# Nanobody substitutions against precorrin-2 dehydrogenase

The target is precorrin-2 dehydrogenase from Bacillaceae.

Target sequence: MYPIHVDLSGKEVVVAGGGPVAYRKIRDLLKEKAIITVISIDAVKEIQELHEQSKLTWISREVKSNDFEKAFLIVAATNLNEVNAEIANKVNENQLINVADQTQLGNFIIPSVVRRGKLVLSVSTSGASPSLSILIKKELQQMYSKDYESYLEFLFECRTIIKNEIPKIKRKALLTELTDPVFLHDVNKRYGYKKTLLNKKFVT

Starting nanobody, numbered sequentially along the chain: EVQLVESGGGLVQAGGSLRLSCVASGIDVSKYQLAWYRQPPGNERDWVATIQFDKTYYADSVKGRFTVSRDNAKNTLYLQMNSLEPEDTATYYCWDSNNQIWGQGTLVTVSS

A model of the two together, with the target as the first chain:
């Protein structure tokens, strides 16, 4: 399994099924700004509400094989394992498919994720222990506090200034210096350093 | 429910020492990033020190004078403050970065 982070913004995603399992997948996909179409005869209240708010399209019928033709990513999450397996068997081998409750039938997994703004950490045990993945996620959440969100924004801003204003030969040393934990903890030192970068016209 | 309760503040003469305590409940002090901040009268809160796992970090203004530590059995964070100066006068707060929770603070006054 090759680890990647995929940009789903603006990508067409088809979810087969309207139950609680489908809803949990949809909720996560909406955070990624995917264009979501749900195909199911019935849907839980939360999916119906999202449809009414125009946050997704719900088509109230059984799935058809041509429903998946243009999807970038497919979630098979009906309450019928046979239907989910048939979807997996018929989608294009170049499409991304997750089969809820039968992940071995799909071609990607959804890991445990810790996000602190620009910092993204993902954990997978490749099916060996979902319980261990949850524990490791909790440990990572404690190790990488919410302070990392603003710290990564600071690092991104400094990197931009350094690449635009600092001679190439000096860049590595400055970028390495910014990894000193003092910049995670001391917001005033972040501010002072950024001012120095903007005011230093490549001296020293 | 997560709570942080600071104590140990008071009046001290310049050059003196104080030890502040932050008793935590609802979290495990040994596993959390915890910090001390201070707010001088009429000013913004400034970072003082952080403990994360077994590593400690200090603001430049307190380096060599202040030591942050913890007692896991008592679930308590400490700040040992030595060689105190009038500029150290502030309300000192304990901070839990994971839960985004402040304590109520303890006042330290350093007289000249």
């Amino acid at each position: 399994m090759y680890p990647i982070h995929v940009d789903l913004s603006g990508k067409e995603v088809v979810v087969a099924g309207g139950g609680p399992v489908a809803y949990r997948k949809i909720r996560d996909l909406l955070k990624e700004k995917a264009i979501i179409t749900v195909i199911s005869i019935d849907a839980v209240k939360e999916i119906q509400e999202l449809h009414e708010q125009s946050k997704l399209t719900w088509i109230s019928r059984e799935v058809k094989s041509n429903d998946f033709e243009k999807a970038f990513l497919i979630v098979a999450a009906t309450n019928l394992n046979e239907v989910n397996a048939e979807i997996a068997n018929k989608v294009n081998e170049n499409q991304l498919i997750n089969v809820a409750d039968q992940t071995q039938l799909g071609n990607f997994i959804i890991p445990s994720v810790v996000r602190r703004g620009k910092l993204v950490l993902s954990v997978s045990t490749s099916g060996a222990s979902p319980s261990l993945s949850i524990l490791i996620k909790k440990e990572l959440q404690q190790m990488y506090s919410k302070d990392y969100e603003s710290y990564l924004e600071f690092l991104f801003e400094c990197r931009t200034i350094i690449k635009n204003e600092i001679p190439k030969i000096k860049r590595k040393a400055l970028l390495t210096e910014l990894t000193d934990p003092v910049f995670l903890h001391d917001v005033n030192k972040r501010y002072g350093y950024k001012k120095t970068l903007l005011n230093k016209k490549f001296v020293t | 429910e997560v709570q942080l309760v600071e104590s140990g503040g008071g009046l001290v003469q310049a050059g003196g020492s104080l030890r502040l305590s932050c008793v935590a409940s609802g979290i495990d002090v040994s596993k959390y990033q915890l910090a001390w901040y201070r707010q001088p009268p009429g000013n913004e809160r400034d970072w003082v020190a952080t403990i994360q796992f077994d590593k400690t970090y200090y603001a430049d203004s307190v380096k060599g004078r202040f030591t942050v530590s913890r007692d896991n059995a008592k679930n308590t964070l400490y700040l040992q403050m030595n060689s105190l100066e009038p500029e150290d006068t502030a309300t000192y707060y304990c901070w839990d970065s994971n839960n985004q929770i402040w304590g109520q603070g303890t006042l330290v006054t350093v007289s000249s």

Every structure and outcome here is a computed prediction, and none comes from a laboratory measurement.

## 1. Variant S97D

Predicted affinity decreases with S97D in the binder's CDR3. The original serine hydrogen-bonds to target D147, whereas the variant cannot be placed reliably on the target. Aspartate probably suffers from bringing a negative charge close to another carboxylate.

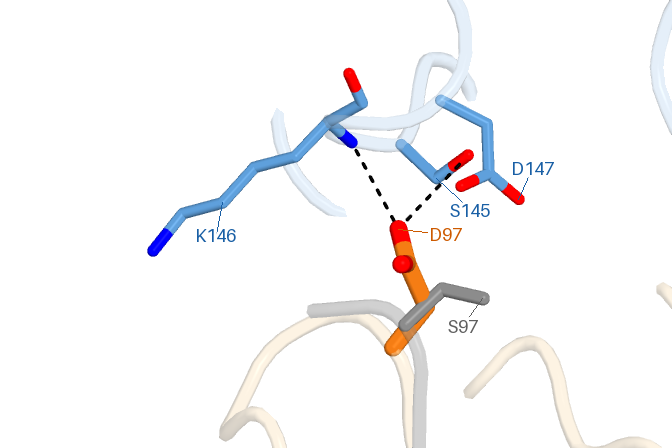
S97D near target S145, K146 and D147, with the old side chain in gray, the new one in orange and target residues in blue. In every panel, a dashed line is a polar contact in that particular model; a bond that most other predictions lack is treated as absent in the text.

## 2. Variant S97I/N98H

Together, S97I and N98H are predicted to destabilize the complex. Binder N98 normally hydrogen-bonds to the backbone of target Q141 and rests against Q142 and S145. Isoleucine cannot replace the serine's bond to target D147, and histidine is bulkier than asparagine, but the uncertain pose leaves their separate effects unresolved.

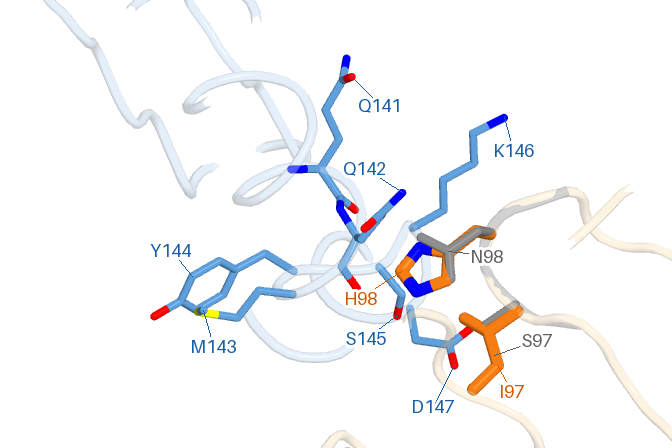
S97I and N98H laid onto the earlier design's pose, beside target residues Q141 through D147.

## 3. Variant N98Y

N98Y is predicted to diminish binding, and no dependable binding geometry emerges. This substitution tests the CDR3 position alone. A large aromatic ring may fit poorly where a compact amide reaches the backbone of target Q141.

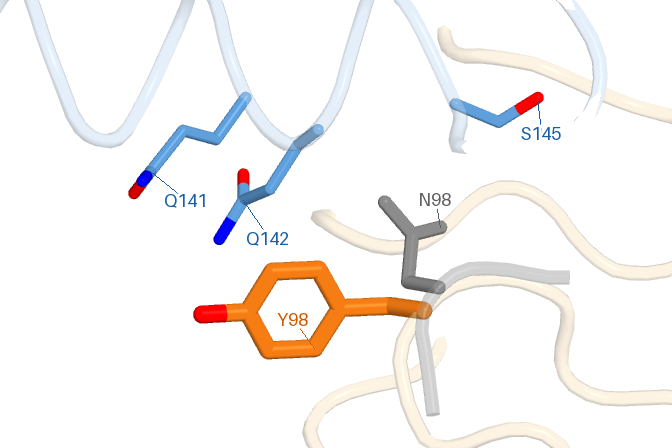
N98Y with target Q141, Q142 and S145.

## 4. Variant T50L/F53L

With T50L and F53L in CDR2, predicted binding is reduced. In the running best, T50 lies against target H185 and F53 against target M143. The leucines remove a small hydroxyl-bearing side chain and an aromatic ring, respectively. The resulting pose is too uncertain to show which loss matters.

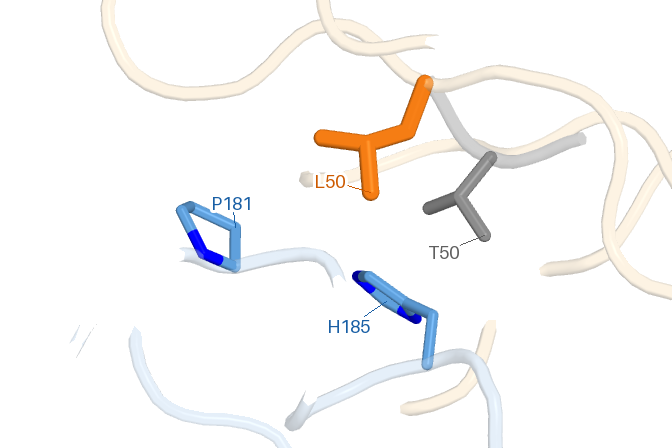
T50L beside target P181 and H185.

## 5. Variant Y57A

Predicted affinity falls when Y57A shortens a CDR2 side chain. The tyrosine covers target P181 and H185, both in helical structure, and without it the model finds no convincing arrangement. A methyl group is probably too short to supply useful nonpolar contact here.

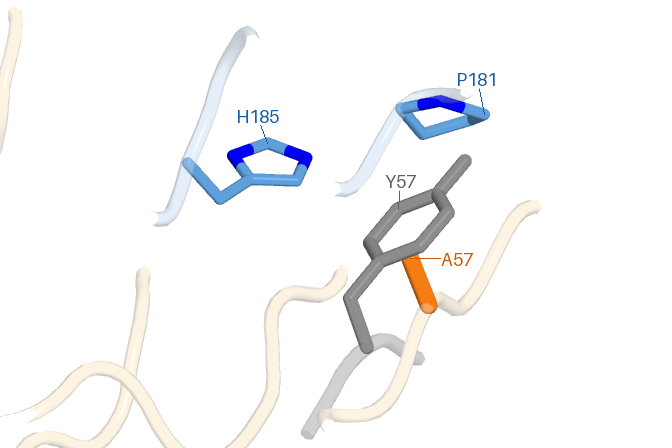
Y57A opposite target P181 and H185.

## 6. Variant Y32D/F53L

Y32D in CDR1 and F53L in CDR2 are jointly predicted to stabilize the complex, and this variant becomes the running best. Y32 packed against target Q142, which D32 only grazes. L53 keeps no consistent target contact, giving up the phenylalanine's contact with M143.

Meanwhile, binder Q52, previously bonded to the backbone of target M143, gains a hydrogen bond to the backbone of Q142. Removing the aromatic rings may let the loops settle differently, although neither substitution can be credited alone.

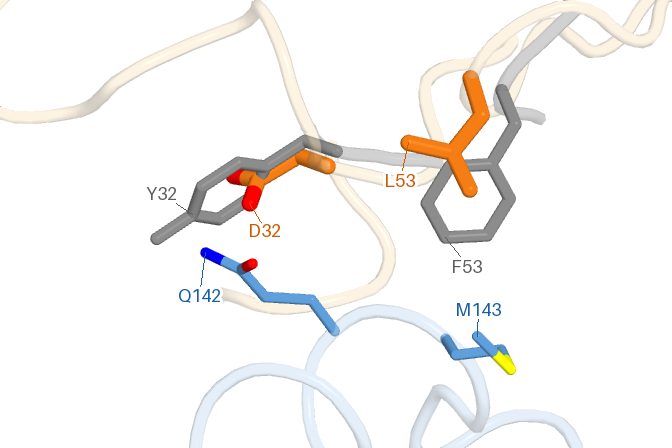
Y32D and F53L near target Q142 and M143.

## 7. Variant Y57F/S97Q

Predicted affinity decreases sharply for Y57F with S97Q, and the placement becomes unreliable. Phenylalanine retains the ring that lay on target P181 and H185 but lacks the hydroxyl. Glutamine may be too long to reproduce the serine's bond to target D147, consistent with the earlier losses when S97 is enlarged.

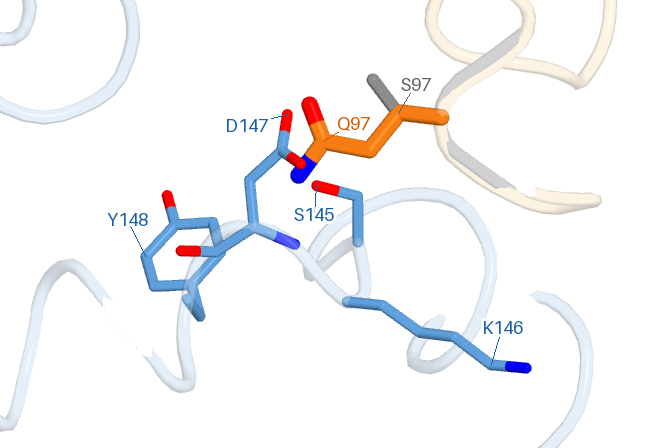
S97Q laid onto the earlier design's pose, with target S145, K146, D147 and Y148.

## 8. Variant D32Y/Q33M

The CDR1 pair D32Y and Q33M is predicted to diminish binding. It restores the ring near target Q142 and replaces Q33, which hydrogen-bonds to target D147, with a side chain unable to donate that bond. Either change could be responsible, since no trustworthy pose is available to inspect.

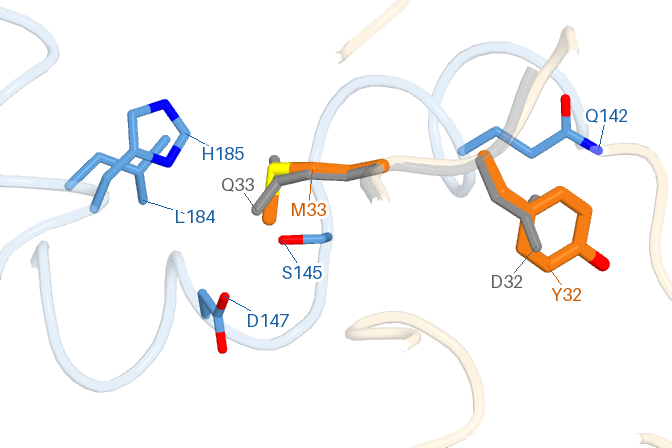
D32Y and Q33M with target Q142, S145, D147, L184 and H185.

## 9. Variant D32G/S97D

Combining D32G with S97D is predicted to destabilize the complex strongly, leaving its geometry unresolved. Glycine removes a side chain that only brushes target Q142 and may loosen CDR1. S97D, already unfavorable alone, again exchanges a hydrogen-bond donor for a charge likely to repel target D147.

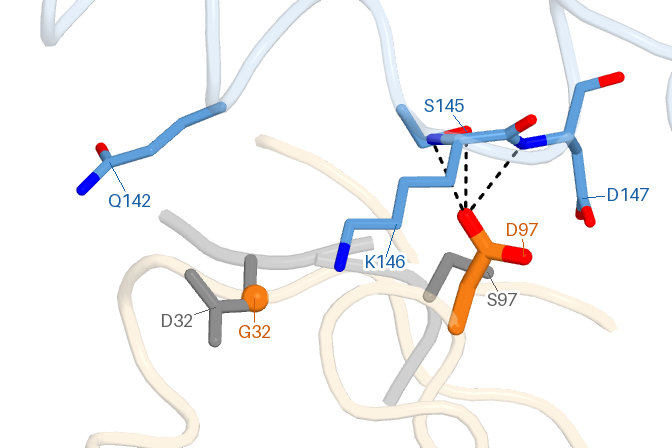
D32G and S97D near target Q142, S145, K146 and D147.

## 10. Variant T50H

Predicted binding is greatly reduced by T50H alone. Threonine sits against target H185, while the histidine variant has no well-defined position on the target. The imidazole ring plausibly needs more room than this site offers, as may the leucine tried earlier.

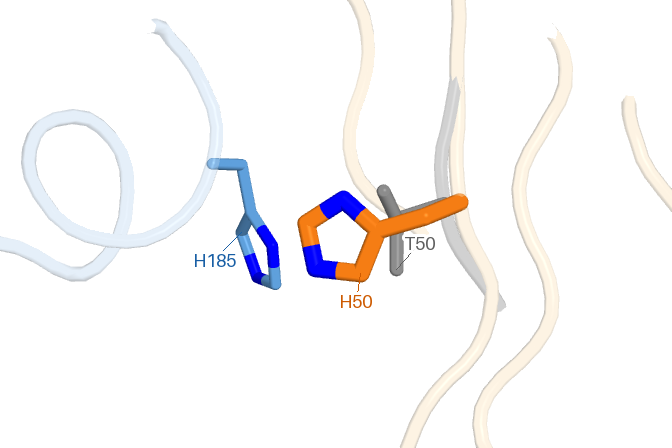
T50H laid onto the earlier design's pose, next to target H185.

## 11. Variant D32Y/Q33I

For D32Y with Q33I, predicted affinity decreases and the pose is again doubtful. Isoleucine cannot maintain the bond from binder Q33 to target D147. This variant shares D32Y with variant 8, so the returning tyrosine near target Q142 is a possible common cause, though both also lose the glutamine.

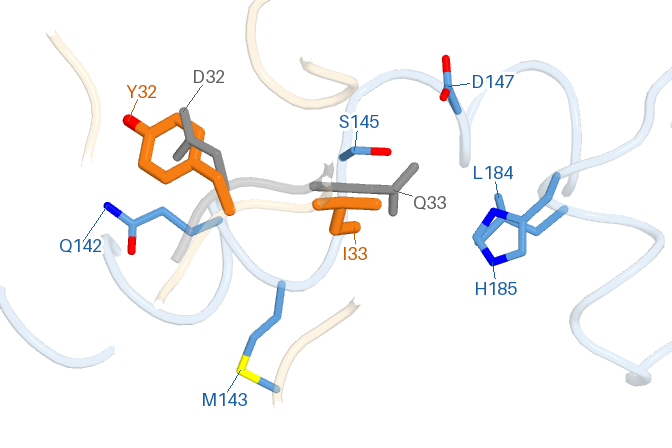
D32Y and Q33I with target Q142, M143, S145, D147, L184 and H185.

## 12. Variant W95Y

W95Y in CDR3 is predicted to boost binding greatly and is carried into the running best. Tryptophan makes only marginal contact with target D147, whereas tyrosine both packs against it and hydrogen-bonds to it. Binder framework residue Y37 also gains a bond to the backbone of target H185.

The gain belongs to this single substitution. The likely reason is that the phenol keeps an aromatic surface while placing a donor within reach of the carboxylate.

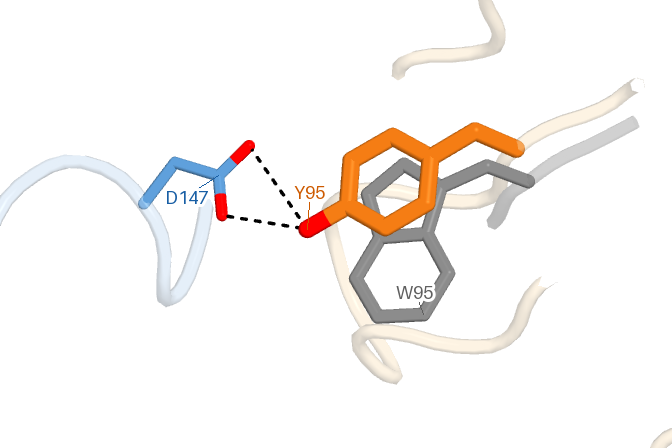
W95Y facing target D147.

## 13. Variant D32N/T50D

Predicted binding is reduced with D32N and T50D. N32, like the aspartate before it, scarcely reaches target Q142. D50 keeps the packing on target H185 and adds a hydrogen bond to it, while binder Q33 gains one to target S145. These contacts do not explain the decline, though partly burying a charge at position 50 could be costly.

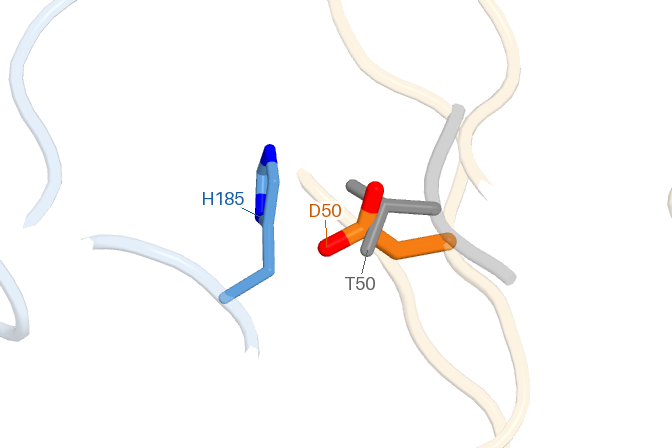
T50D beside target H185.

## 14. Variant Q52E/Y95S

Q52E and Y95S together cause a steep drop in predicted affinity, with no credible pose. Binder Q52 bonds to the backbone of target Q142 and lies against M143, and glutamate lacks its amide donor. Serine retains a hydroxyl at position 95 but probably cannot span the distance to target D147. Both changes could contribute.

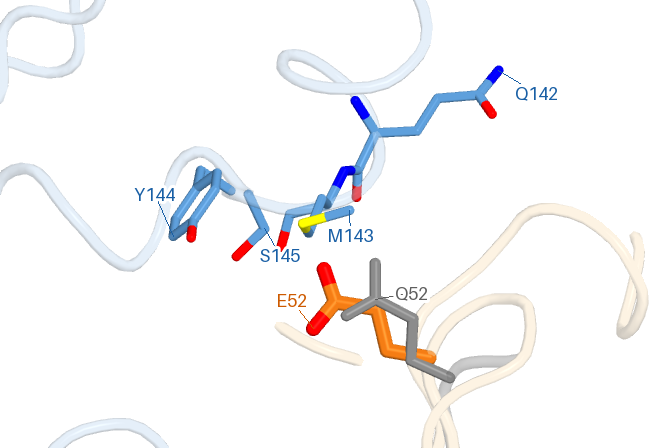
Q52E near target Q142, M143, Y144 and S145.

## 15. Variant Q33M/Y57L

Predicted affinity increases with Q33M and Y57L, and both enter the running best. Q33, by now resting on target S145, gives way to a methionine that packs against target L184 and H185. L57 keeps the contact with target P181 but relinquishes H185, and binder S97 gains a hydrogen bond to target S145.

The flexible, nonpolar methionine seems suited to this helical patch, although its contribution is not separated from the leucine's. Q33M also appeared in the unfavorable variant 8, so its companion substitution or the surrounding sequence appears to matter.

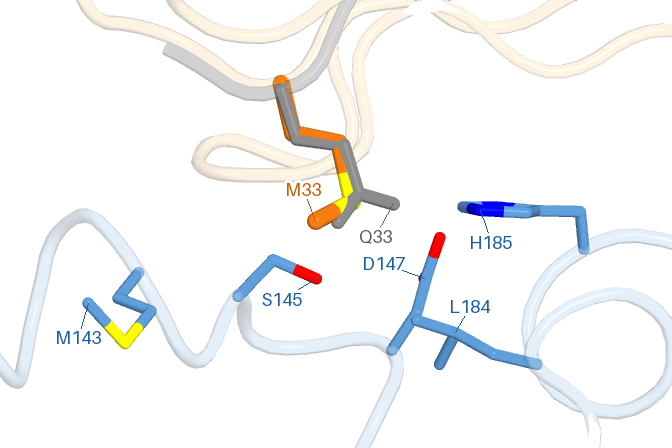
Q33M with target M143, S145, D147, L184 and H185.

## 16. Variant D32S/Y95W

D32S with Y95W is predicted to diminish binding severely. In the running best, D32 now hydrogen-bonds to target Q142, which serine hardly contacts. Tryptophan again sits at the fringe of target D147, losing the tyrosine's bond and packing.

The backbone of binder R45 also loses its bond to target N188, and a salt bridge regained between binder D60 and target K189 does not compensate. Variant 12 suggests that the reversal at position 95 accounts for much of the loss.

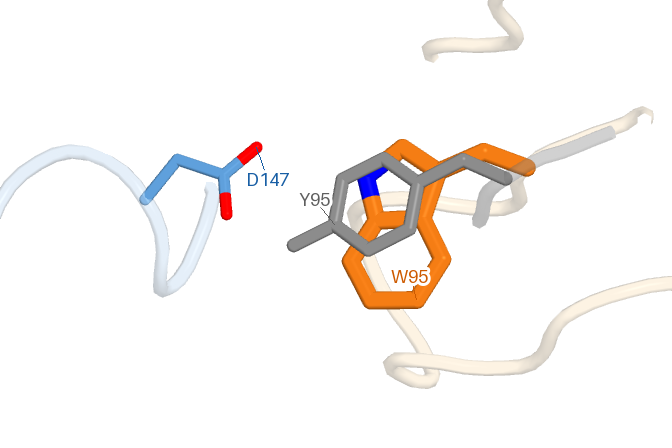
Y95W facing target D147.

## 17. Variant T50S/L57R

Predicted binding is much reduced when T50S accompanies L57R in CDR2. T50 at this stage both hydrogen-bonds to target H185 and packs against it, while serine keeps only the bond. Arginine still contacts target P181 but brings a charge to a nonpolar ring. The missing methyl group, the added charge or both may be responsible.

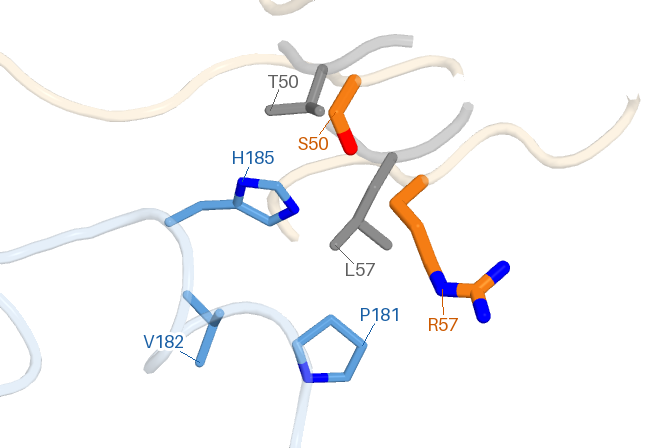
T50S and L57R near target P181, V182 and H185.

## 18. Variant Q52L/L57F

The pair Q52L and L57F is predicted to destabilize the complex. Leucine cannot form the glutamine's bond to the backbone of target Q142 and only skims Q142 and M143. Binder D32 loses its bond to Q142 as well. F57 extends its packing from target P181 to H185, and the salt bridge from binder D60 to target K189 returns, but the polar losses appear to outweigh these gains.

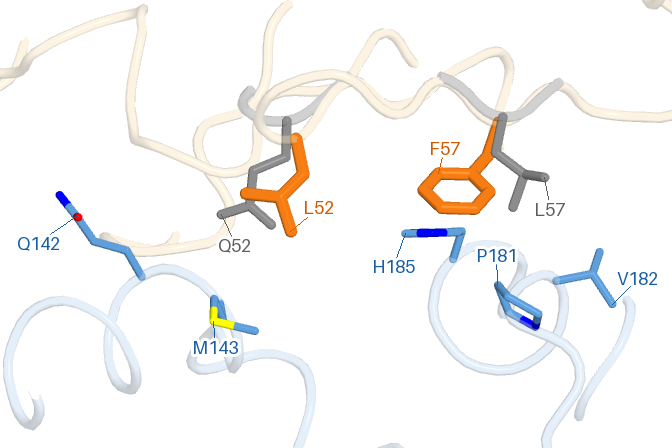
Q52L and L57F with target Q142, M143, P181, V182 and H185.

## The final design and what the target favors

Variant 15 is the best design overall, carrying Y32D, Q33M, F53L, Y57L and W95Y. Its interface is modelled with confidence, and its predicted binding is greatly improved over the start.

Final sequence: EVQLVESGGGLVQAGGSLRLSCVASGIDVSKDMLAWYRQPPGNERDWVATIQLDKTLYADSVKGRFTVSRDNAKNTLYLQMNSLEPEDTATYYCYDSNNQIWGQGTLVTVSS

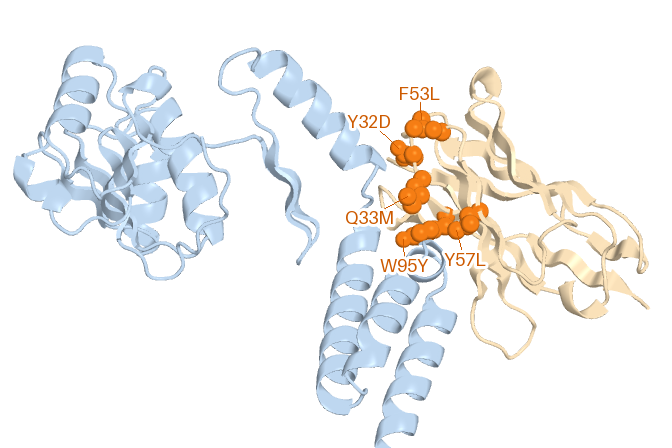
The whole final complex, with the target in pale blue, the binder in pale orange and side chains that differ from the start as orange spheres.

Along target Q142 to D147, the predictions favor well-placed polar groups. Target D147 accepts hydrogen bonds from binder Y95, S97 and Q100, with tyrosine at 95 the best-supported gain and a small hydroxyl preferred at 97. Binder Q52 and N98 present amides to the backbone of target Q142, which also bonds to binder D32 and packs against K31.

Along target P181 to N188, the predictions favor close packing supported by hydrogen bonds. Binder L57 supplies a medium-sized nonpolar side chain for target P181, M33 a flexible one for L184 and H185, and T50 a compact hydroxyl and methyl for H185. The binder framework completes the surface, with W47 on target V182, H185 and D186, Y37 bonded to the H185 backbone, and R45 and D46 bonded to N188.

The predictions disfavor an acid at binder position 97, a large ring at 50 or 98, tryptophan at 95 and alanine at 57. Evidence from paired substitutions also argues, less firmly, against tyrosine at 32, arginine at 57 and loss of the amide at 52. Extra hydrogen bonds or a salt bridge do not by themselves ensure higher predicted affinity.